Designing a Minibinder Against a Schizophyllaceae Protein Kinase Domain

Target, a protein kinase domain-containing protein from Schizophyllaceae: MALRDDLVSGLAAEYIAYSRHLQSLQGGLVPICYGLFVSDQPARADEPPLIGALVLSYVGTPPPVAFPQLPDLVRRQILLALQELHDAGVVHRDLAERNIVLEPLRPDGTVSGPDDFKVHIIDFDAIETGHECPGLEGDPPCEQLTEVVEMFGLGGR

Starting binder, a minibinder of 89 residues: MSKEEYIEYVLDSLKPIVKAMKESGIKLLHIQVFQPTGGKSLKLHIDIRIVDDDDDDDDVIFNITIEDDDGDVEKYKIRSSSGFEIVKN

Structure prediction before any mutation:
Amino acid sequence: MALRDDLVSGLAAEYIAYSRHLQSLQGGLVPICYGLFVSDQPARADEPPLIGALVLSYVGTPPPVAFPQLPDLVRRQILLALQELHDAGVVHRDLAERNIVLEPLRPDGTVSGPDDFKVHIIDFDAIETGHECPGLEGDPPCEQLTEVVEMFGLGGR
Amino acid sequence: MSKEEYIEYVLDSLKPIVKAMKESGIKLLHIQVFQPTGGKSLKLHIDIRIVDDDDDDDDVIFNITIEDDDGDVEKYKIRSSSGFEIVKN
């Protein structure tokens, strides 16, 4: 049953992230977290499996392509979203395409400019808190933001 | 338990959440579910959408992505008032 303990701990850690470290960002940069629900401990031999359910607002879908293949417009908005997360004191330790969500803002879902979508960040079971971000202009500059600028090809101004 | 039986079990367990969505007017939610199955664990991402194109409040669409311990991903689309549509990657 060690696997059950690990699964419950992961959901609980993410719920704590939403409730304690991301509350000011809910409904904006990050989804609204409605709660964590865990099923009753199952009976023994023929028991139905334990279920933990983290309930979030829907914010859109991850991009269909890798970061370098995204349009410049989208990559810049992702960088701005990451700065917003860092300004709230949180560093995401599993930054990947699957954890970036693009919410269409037009009724027909089309994207032609920066005002046509919103970037959300998800999956907070691996984070660093208490981050005092020096930004890109600090001495030394923020390591993660600097890496993203280079990965995204944005350092050329 | 077959994967289809497991999905039905999970969706059945989510019925109180669907009821709460209808009572509160929430039309779309994302739910993360973790469950061990036969010594393996499954991670499910479920988007629940309530469809109210007509008078039928029971039309609910579940878009389900299942990820196992090996990182394999399967996708399902289930509509409560119609036949099942399965999308696999």

Every complex here was modeled and every outcome predicted from those models; nothing was measured. Whether any of these designs really binds is unknown.

The site centered on a strand of the target running from L50 to S57. In the starting model, the binder's first strand lay beside it, with backbone hydrogen bonds from H30 to the target's L56, Q32 to L54 and F34 to G52. Side chains of that strand reached further: L28 met the target's Y58, L29 met Y34 and V55, I31 met V55, and F34 met L7 and L11 on a target helix. The binder's first helix contributed Y9, which lay against the target's P48 and I51 and made a side-chain hydrogen bond to the backbone of P49. In each trial, mutations were made in the best design so far, the incumbent, and the result was compared with it.

Trial 1. The mutation was K40→P, in the loop between the binder's first and second strands. It ranked far better in silico and became the incumbent. Neither K40 nor P40 had a steady contact with the target, so any benefit was indirect. Elsewhere, the binder's I17 gained contact with the target's F37 and V55, and M21 with Y34, while L29 lost V55. Proline is more rigid than lysine, so it may have steadied the loop, though that is an inference.

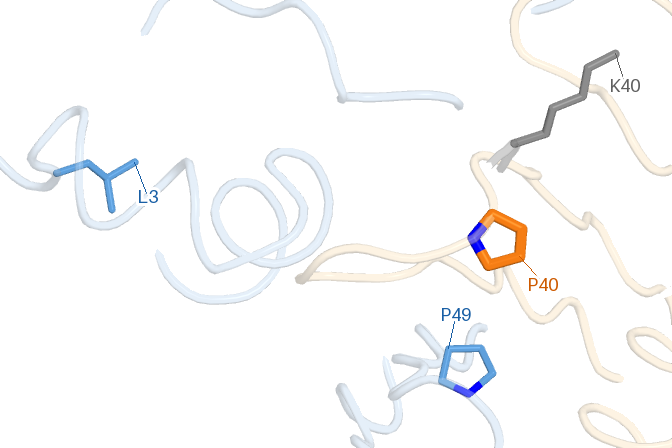
Close-up of K40→P, with the old side chain in gray, the new one in orange and the target's L3 and P49 in blue. Dashes in these pictures mark polar contacts in a single prediction; some don't hold up in repeat predictions, and the text doesn't count them.

Trial 2. The mutations were I17→V + P40→A + D47→Q, in the first helix, the loop and the second strand. Together they made a poorer predicted binder, and the incumbent stayed. V17 still met the target's F37 and V55, Q47 still met Y58, and A40 was as free of the target as P40 had been. The contacts therefore don't explain the drop. Losing the rigid proline may have contributed, but three mutations came together and none can be singled out.

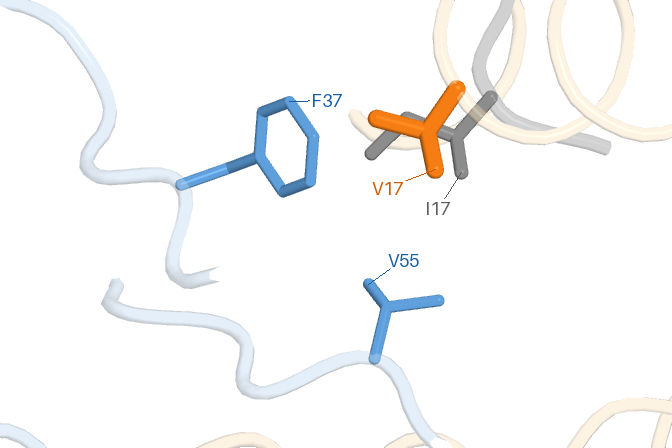
Close-up of I17→V, with the target's F37 and V55.

Trial 3. The mutations were F34→V + P36→T + P40→V, two near the end of the first strand and one in the loop. The combination underperformed the incumbent in silico and was dropped. V34 kept the backbone hydrogen bond to the target's G52 and reached L7 and L11, but position 36 left L50 and I51 for R4. The binder's I17 lost F37 and V55, and M21 lost Y34, while L29 regained V55. Threonine is more polar than proline, which may have suited the nonpolar L50 and I51 less well. The helix contacts that had arrived with P40 were gone, yet trial 2 had kept them without proline, so P40 alone doesn't account for them.

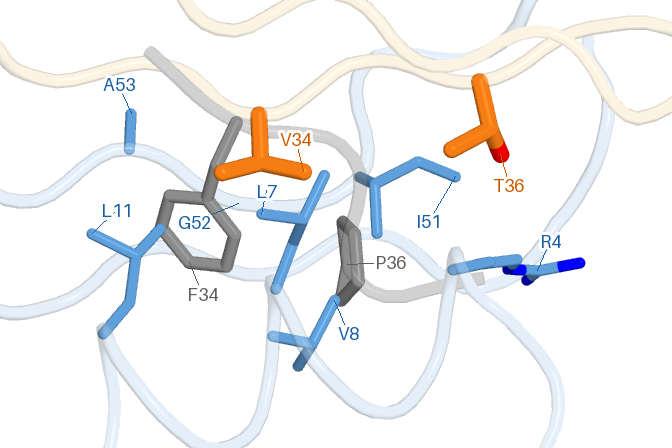
Close-up of F34→V and P36→T, with the target's R4, L7, V8, L11, I51, G52 and A53.

Trial 4. The mutations were S13→F + Q32→K + F34→K + P36→I, one in the first helix and three in the first strand. The set was predicted to improve binding and became the incumbent. S13 had only grazed the target's I51, whereas F13 lay against F37, V38, S39 and I51. K32 kept the backbone hydrogen bond to L54 and added a salt bridge with E14 and D123. K34 kept its backbone bond to G52 and touched L11. I36 met V38, L50, I51 and G52, with a new backbone hydrogen bond to L50. The only contact lost elsewhere was I17 with V55. Lysine's positive charge suits the acidic E14 and D123, a likely part of the gain, but the four mutations were never separated.

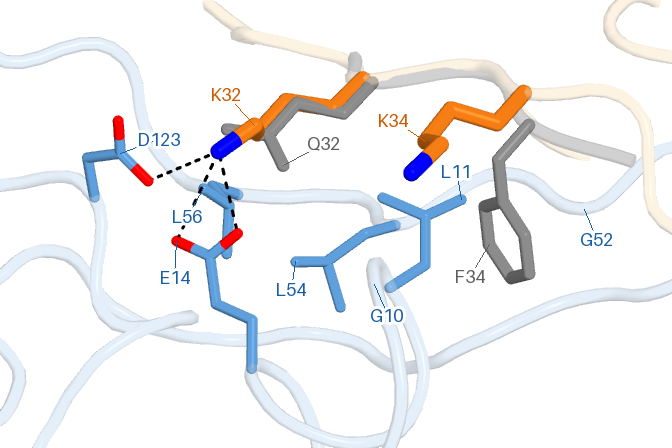
Close-up of Q32→K and F34→K, with the target's G10, L11, E14, G52, L54, L56 and D123.

Trial 5. The mutations were L28→V + Q35→L + I48→V, two in the first strand and one in the second. This version outperformed the incumbent in silico and replaced it. V28 still met the target's Y58 but no longer made a backbone hydrogen bond to it. L35 kept the contact with P49 that Q35 had made and added I51. Position 48 had no steady contact either way. The binder's Y9 gained contact with P49, while Y6, V10 and V33 let go of I51. A nonpolar leucine probably sits more comfortably than glutamine beside P49 and I51, although the trial doesn't isolate it.

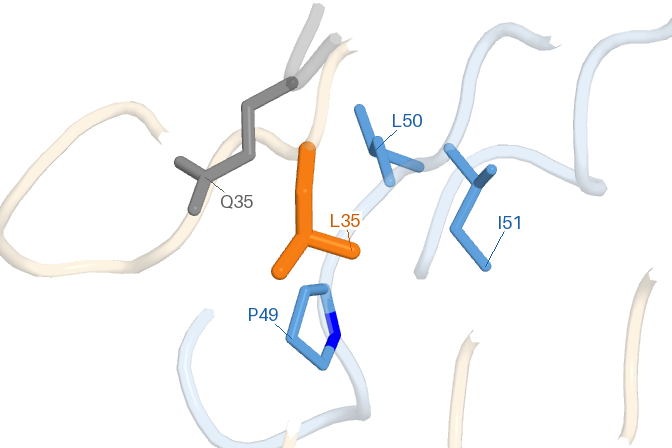
Close-up of Q35→L, with the target's P49, L50 and I51.

Trial 6. The mutations were F13→L + L29→N + K32→A, one in the first helix and two in the first strand. The trio ranked far worse in silico, and the incumbent stayed. In the incumbent, F13 lay against the target's F37, V38, S39 and I51, L29 against Y34 and V55, and K32 formed its salt bridge with E14 and D123. The mutant gave no reliable model of the complex, so its new contacts can't be read. Alanine has no charge to offer E14 and D123, which may be part of the reason, but the share of each mutation is unknown.

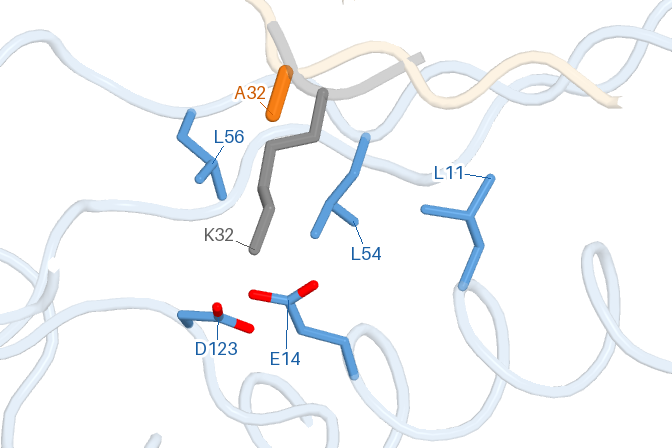
Close-up of K32→A, with the target's L11, E14, L54, L56 and D123.

Trial 7. The mutation was V10→L, in the first helix. Alone, it was predicted to impair binding, and V10 was kept. V10 had only brushed the target's I51, while L10 made a firmer contact there, and the binder's I31 also gained A53. More contact thus came with a worse prediction. Leucine is larger than valine and may have been awkward to fit, but the contacts themselves don't show why.

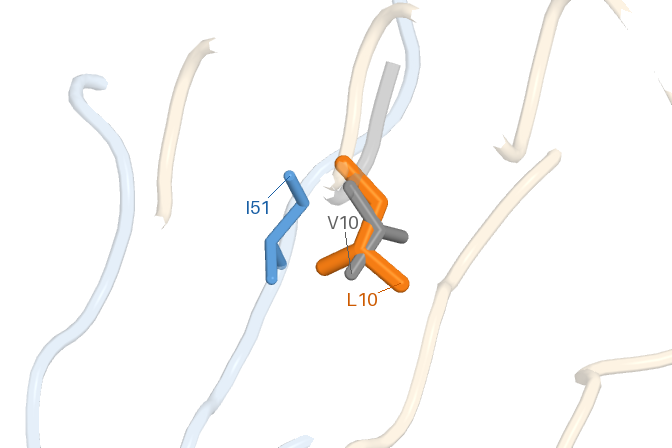
Close-up of V10→L, with the target's I51.

Trial 8. The mutations were F13→L + I26→V + L29→S + I31→R, in the first helix, the loop after it and the first strand. The result was a far poorer predicted binder, and the incumbent stayed. I26 had met the target's Y34, L29 had met Y34 and V55, and I31 had met V55, while F13 covered F37, V38, S39 and I51. Once more the model settled on no dependable pose. Polar serine and charged arginine probably suit the nonpolar V55 badly, though four mutations share the blame.

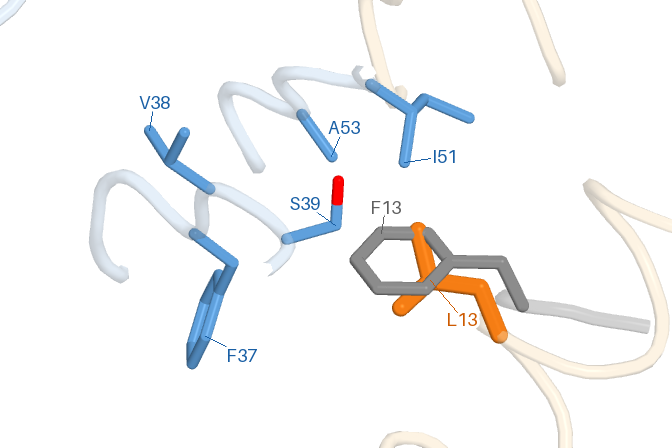
Close-up of F13→L, with the target's F37, V38, S39, I51 and A53.

Trial 9. The mutation was M21→L, near the end of the first helix. It ranked level with the incumbent in silico, so M21 was kept. L21 met the target's Y34 just as M21 had, and the binder's V10 gained contact with I51. Methionine and leucine are both nonpolar and similar in size, which fits the lack of change.

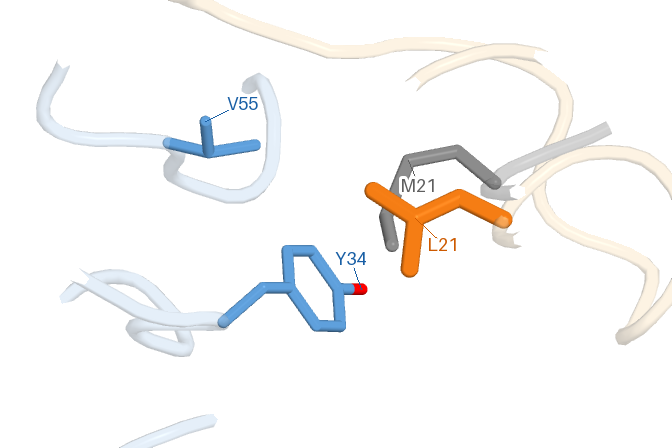
Close-up of M21→L, with the target's Y34 and V55.

Trial 10. The mutations were L14→Y + I17→M + L29→S, two in the first helix and one in the first strand. Predicted binding was impaired severely, and the incumbent stayed. L14 had only skimmed the target's A53, I17 had met F37, and L29 had met Y34 and V55. The mutant yielded no trustworthy pose, so there are no new contacts to compare. Serine is smaller and more polar than leucine and may have been a poor match for V55, but L29→S had again arrived in company.

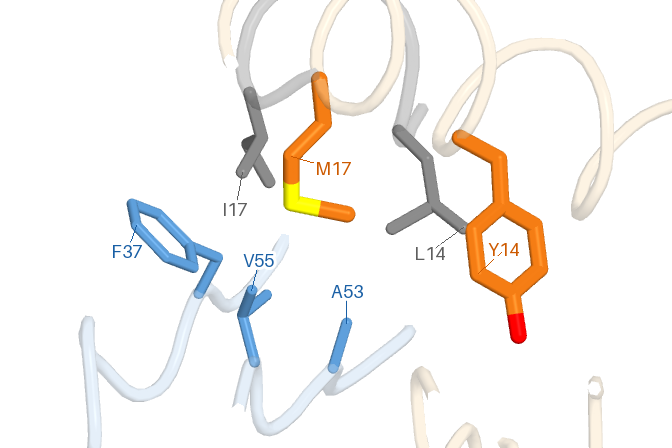
Close-up of I17→M and L14→Y, with the target's F37, A53 and V55.

Trial 11. The mutations were L14→I + I17→V + L29→F + L35→Y, two in the first helix and two in the first strand. In silico the set performed about as well as the incumbent, which stayed. I14 still skimmed the target's A53, V17 met F37 and V55, and Y35 kept P49 and I51. F29 gave up Y34 for light contacts with V55, L56, S57 and Y58. The binder's M1, M21 and I31 gained P48, V55 and A53 respectively, but Y6 lost P49, and Y9 lost both its contact and its hydrogen bond there. All four new side chains are largely hydrophobic, which may be why the site tolerated them together.

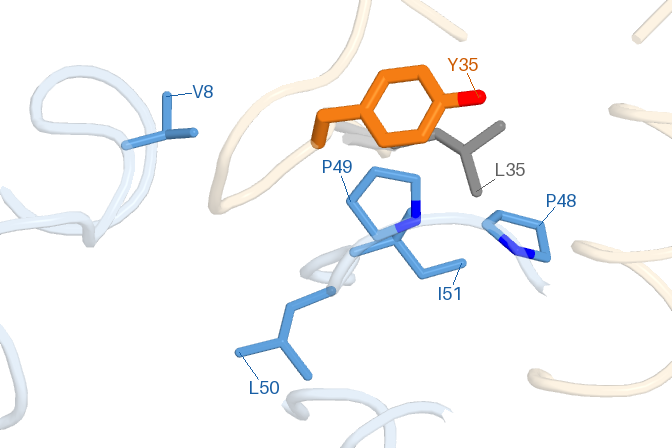
Close-up of L35→Y, with the target's V8, P48, P49, L50 and I51.

Trial 12. The mutations were V28→L + V60→I + I61→L, one in the first strand and two in the third. The prediction was essentially unchanged, and the incumbent stayed. L28 met the target's Y58 as V28 had, and positions 60 and 61 had no steady contact before or after. The binder's I36 gained D6. Each mutation swapped one nonpolar side chain for another, consistent with so small an effect.

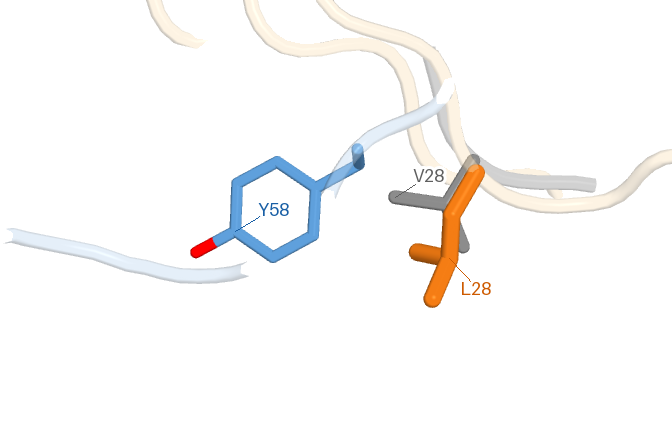
Close-up of V28→L, with the target's Y58.

Trial 13. The mutation was L14→Q, in the first helix. By itself it ranked worse in silico, and L14 was kept. The slight contact with the target's A53 disappeared. The binder's I17, I31 and I36 gained V55, A53 and V38, while Y6 and T37 lost P49 and L35 lost I51. Glutamine is polar where leucine is not, which probably suits this nonpolar patch less well.

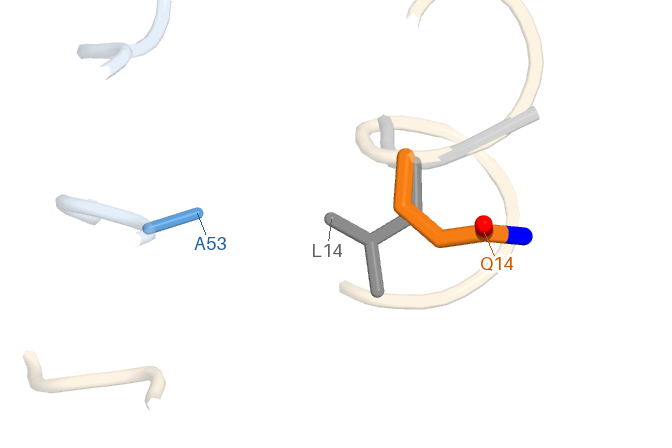
Close-up of L14→Q, with the target's A53.

Trial 14. The mutations were Y6→W + F13→L + V33→F + I36→F, two in the first helix and two in the first strand. Together they underperformed in silico, and the incumbent stayed. W6 kept the target's P49, and F33 kept A53 and added I51. F36 kept L7 and the backbone hydrogen bond to L50, but not its side-chain contact there. L13 merely grazed I51, having lost F37, V38 and S39. Elsewhere, Y9 lost its hydrogen bond to the backbone of P49, I17 lost F37 and M21 lost Y34. Leucine is smaller than phenylalanine, which may explain the thinner coverage at position 13, but the drop can't be assigned to one mutation.

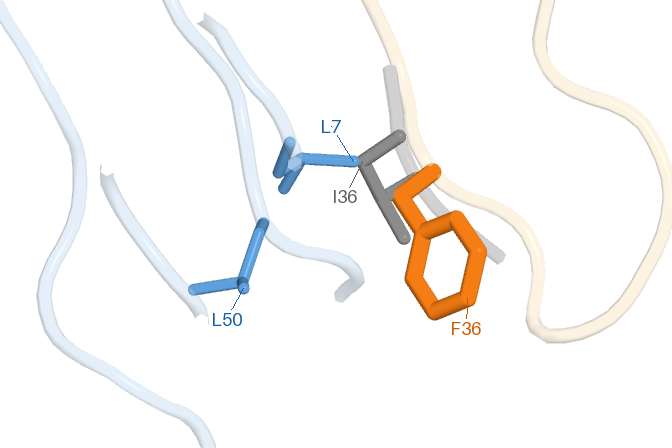
Close-up of I36→F, with the target's L7 and L50.

Trial 15. The mutations were F13→L + L29→E + K32→M + L35→F, one in the first helix and three in the first strand. The combination ranked far worse in silico, and the incumbent stayed. The binder had shifted on the target: the backbone hydrogen bond of H30 moved from L56 to Y58, and that of position 32 from L54 to L56. M32 met Y58 and lost the salt bridge with E14 and D123. E29 had no steady contact, L13 kept only I51, and F35 met I51 and A53. Uncharged methionine can't replace lysine's attraction to the two acids, which may have helped loosen the old alignment, though the other mutations could have done so too.

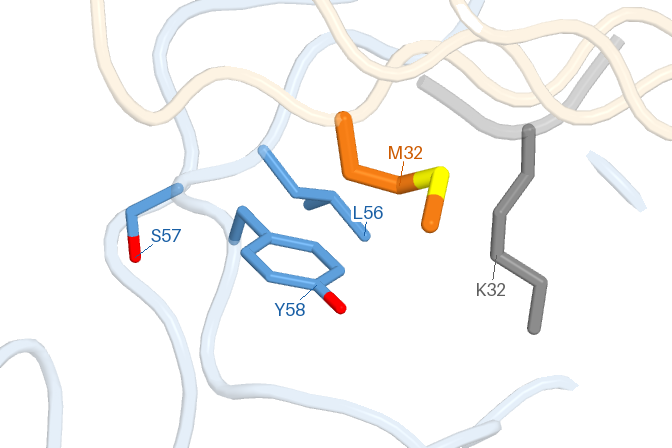
Close-up of K32→M, with the old binder laid onto the new pose and the target's L56, S57 and Y58.

Trial 16. The mutations were Y6→F + Y9→I + V33→A, two in the first helix and one in the first strand. The outcome was a predicted binder on a par with the incumbent, which stayed. F6 lost the target's P49. I9 kept P49 but lost P48, I51 and the hydrogen bond to the backbone of P49, while A33 still met A53. The binder's K34 also lost L11, and T37 lost P49. The contacts alone would have suggested a decline, so they don't explain this result.

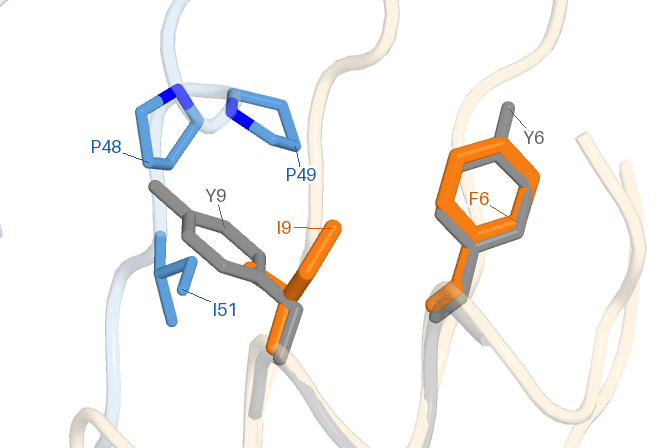
Close-up of Y9→I and Y6→F, with the target's P48, P49 and I51.

The best design overall was the incumbent set in trial 5, predicted to be a far better binder than the start. It carried S13→F, L28→V, Q32→K, F34→K, Q35→L, P36→I, K40→P and I48→V.

Final binder: MSKEEYIEYVLDFLKPIVKAMKESGIKVLHIKVKLITGGPSLKLHIDVRIVDDDDDDDDVIFNITIEDDDGDVEKYKIRSSSGFEIVKN

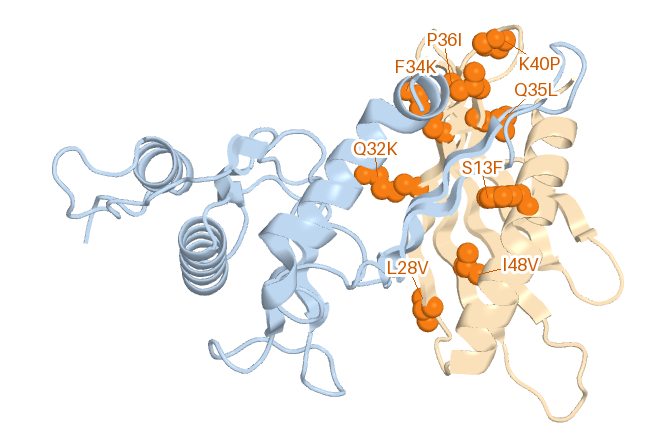
The whole final complex, with the target in pale blue, the binder in pale orange and the side chains that differ from the start as orange spheres.

What this target wants from a binder, as far as the predictions go, is a strand laid along L50 to L56, with a helix covering the nonpolar surface beside it. In the final model, the strand's backbone hydrogen bonds ran from H30 to L56, K32 to L54, K34 to G52 and I36 to L50.

Within that strand, the predictions favored a large nonpolar side chain at position 29, facing Y34 and V55. Asparagine, serine and glutamate there all appeared in sets that ranked far worse, whereas phenylalanine appeared in one that held level. Position 32 favored lysine, whose charge answers E14 and D123; alanine and methionine both came with heavy predicted losses. These lessons rest on combined mutations and keep that doubt. Position 35 favored a nonpolar or aromatic side chain against P49 and I51: leucine came with a gain and tyrosine with no change, while phenylalanine was tested only within a badly losing set.

On the helix, phenylalanine at position 13 covered F37, V38, S39 and I51. Every set that replaced it with leucine ranked worse, though never with that mutation alone. Two helix results were isolated: leucine was favored over glutamine at position 14, and valine over leucine at position 10. Methionine and leucine were interchangeable at position 21, and valine at position 17 appeared in both a losing set and a neutral one.

Away from the interface, proline at position 40 gave a large predicted gain by itself, a reminder that a residue can matter without touching the target. The predictions advise against polar or mismatched charged groups facing Y34, V55 and A53, against giving up the positive charge near E14 and D123, and against judging a mutation by its contacts alone.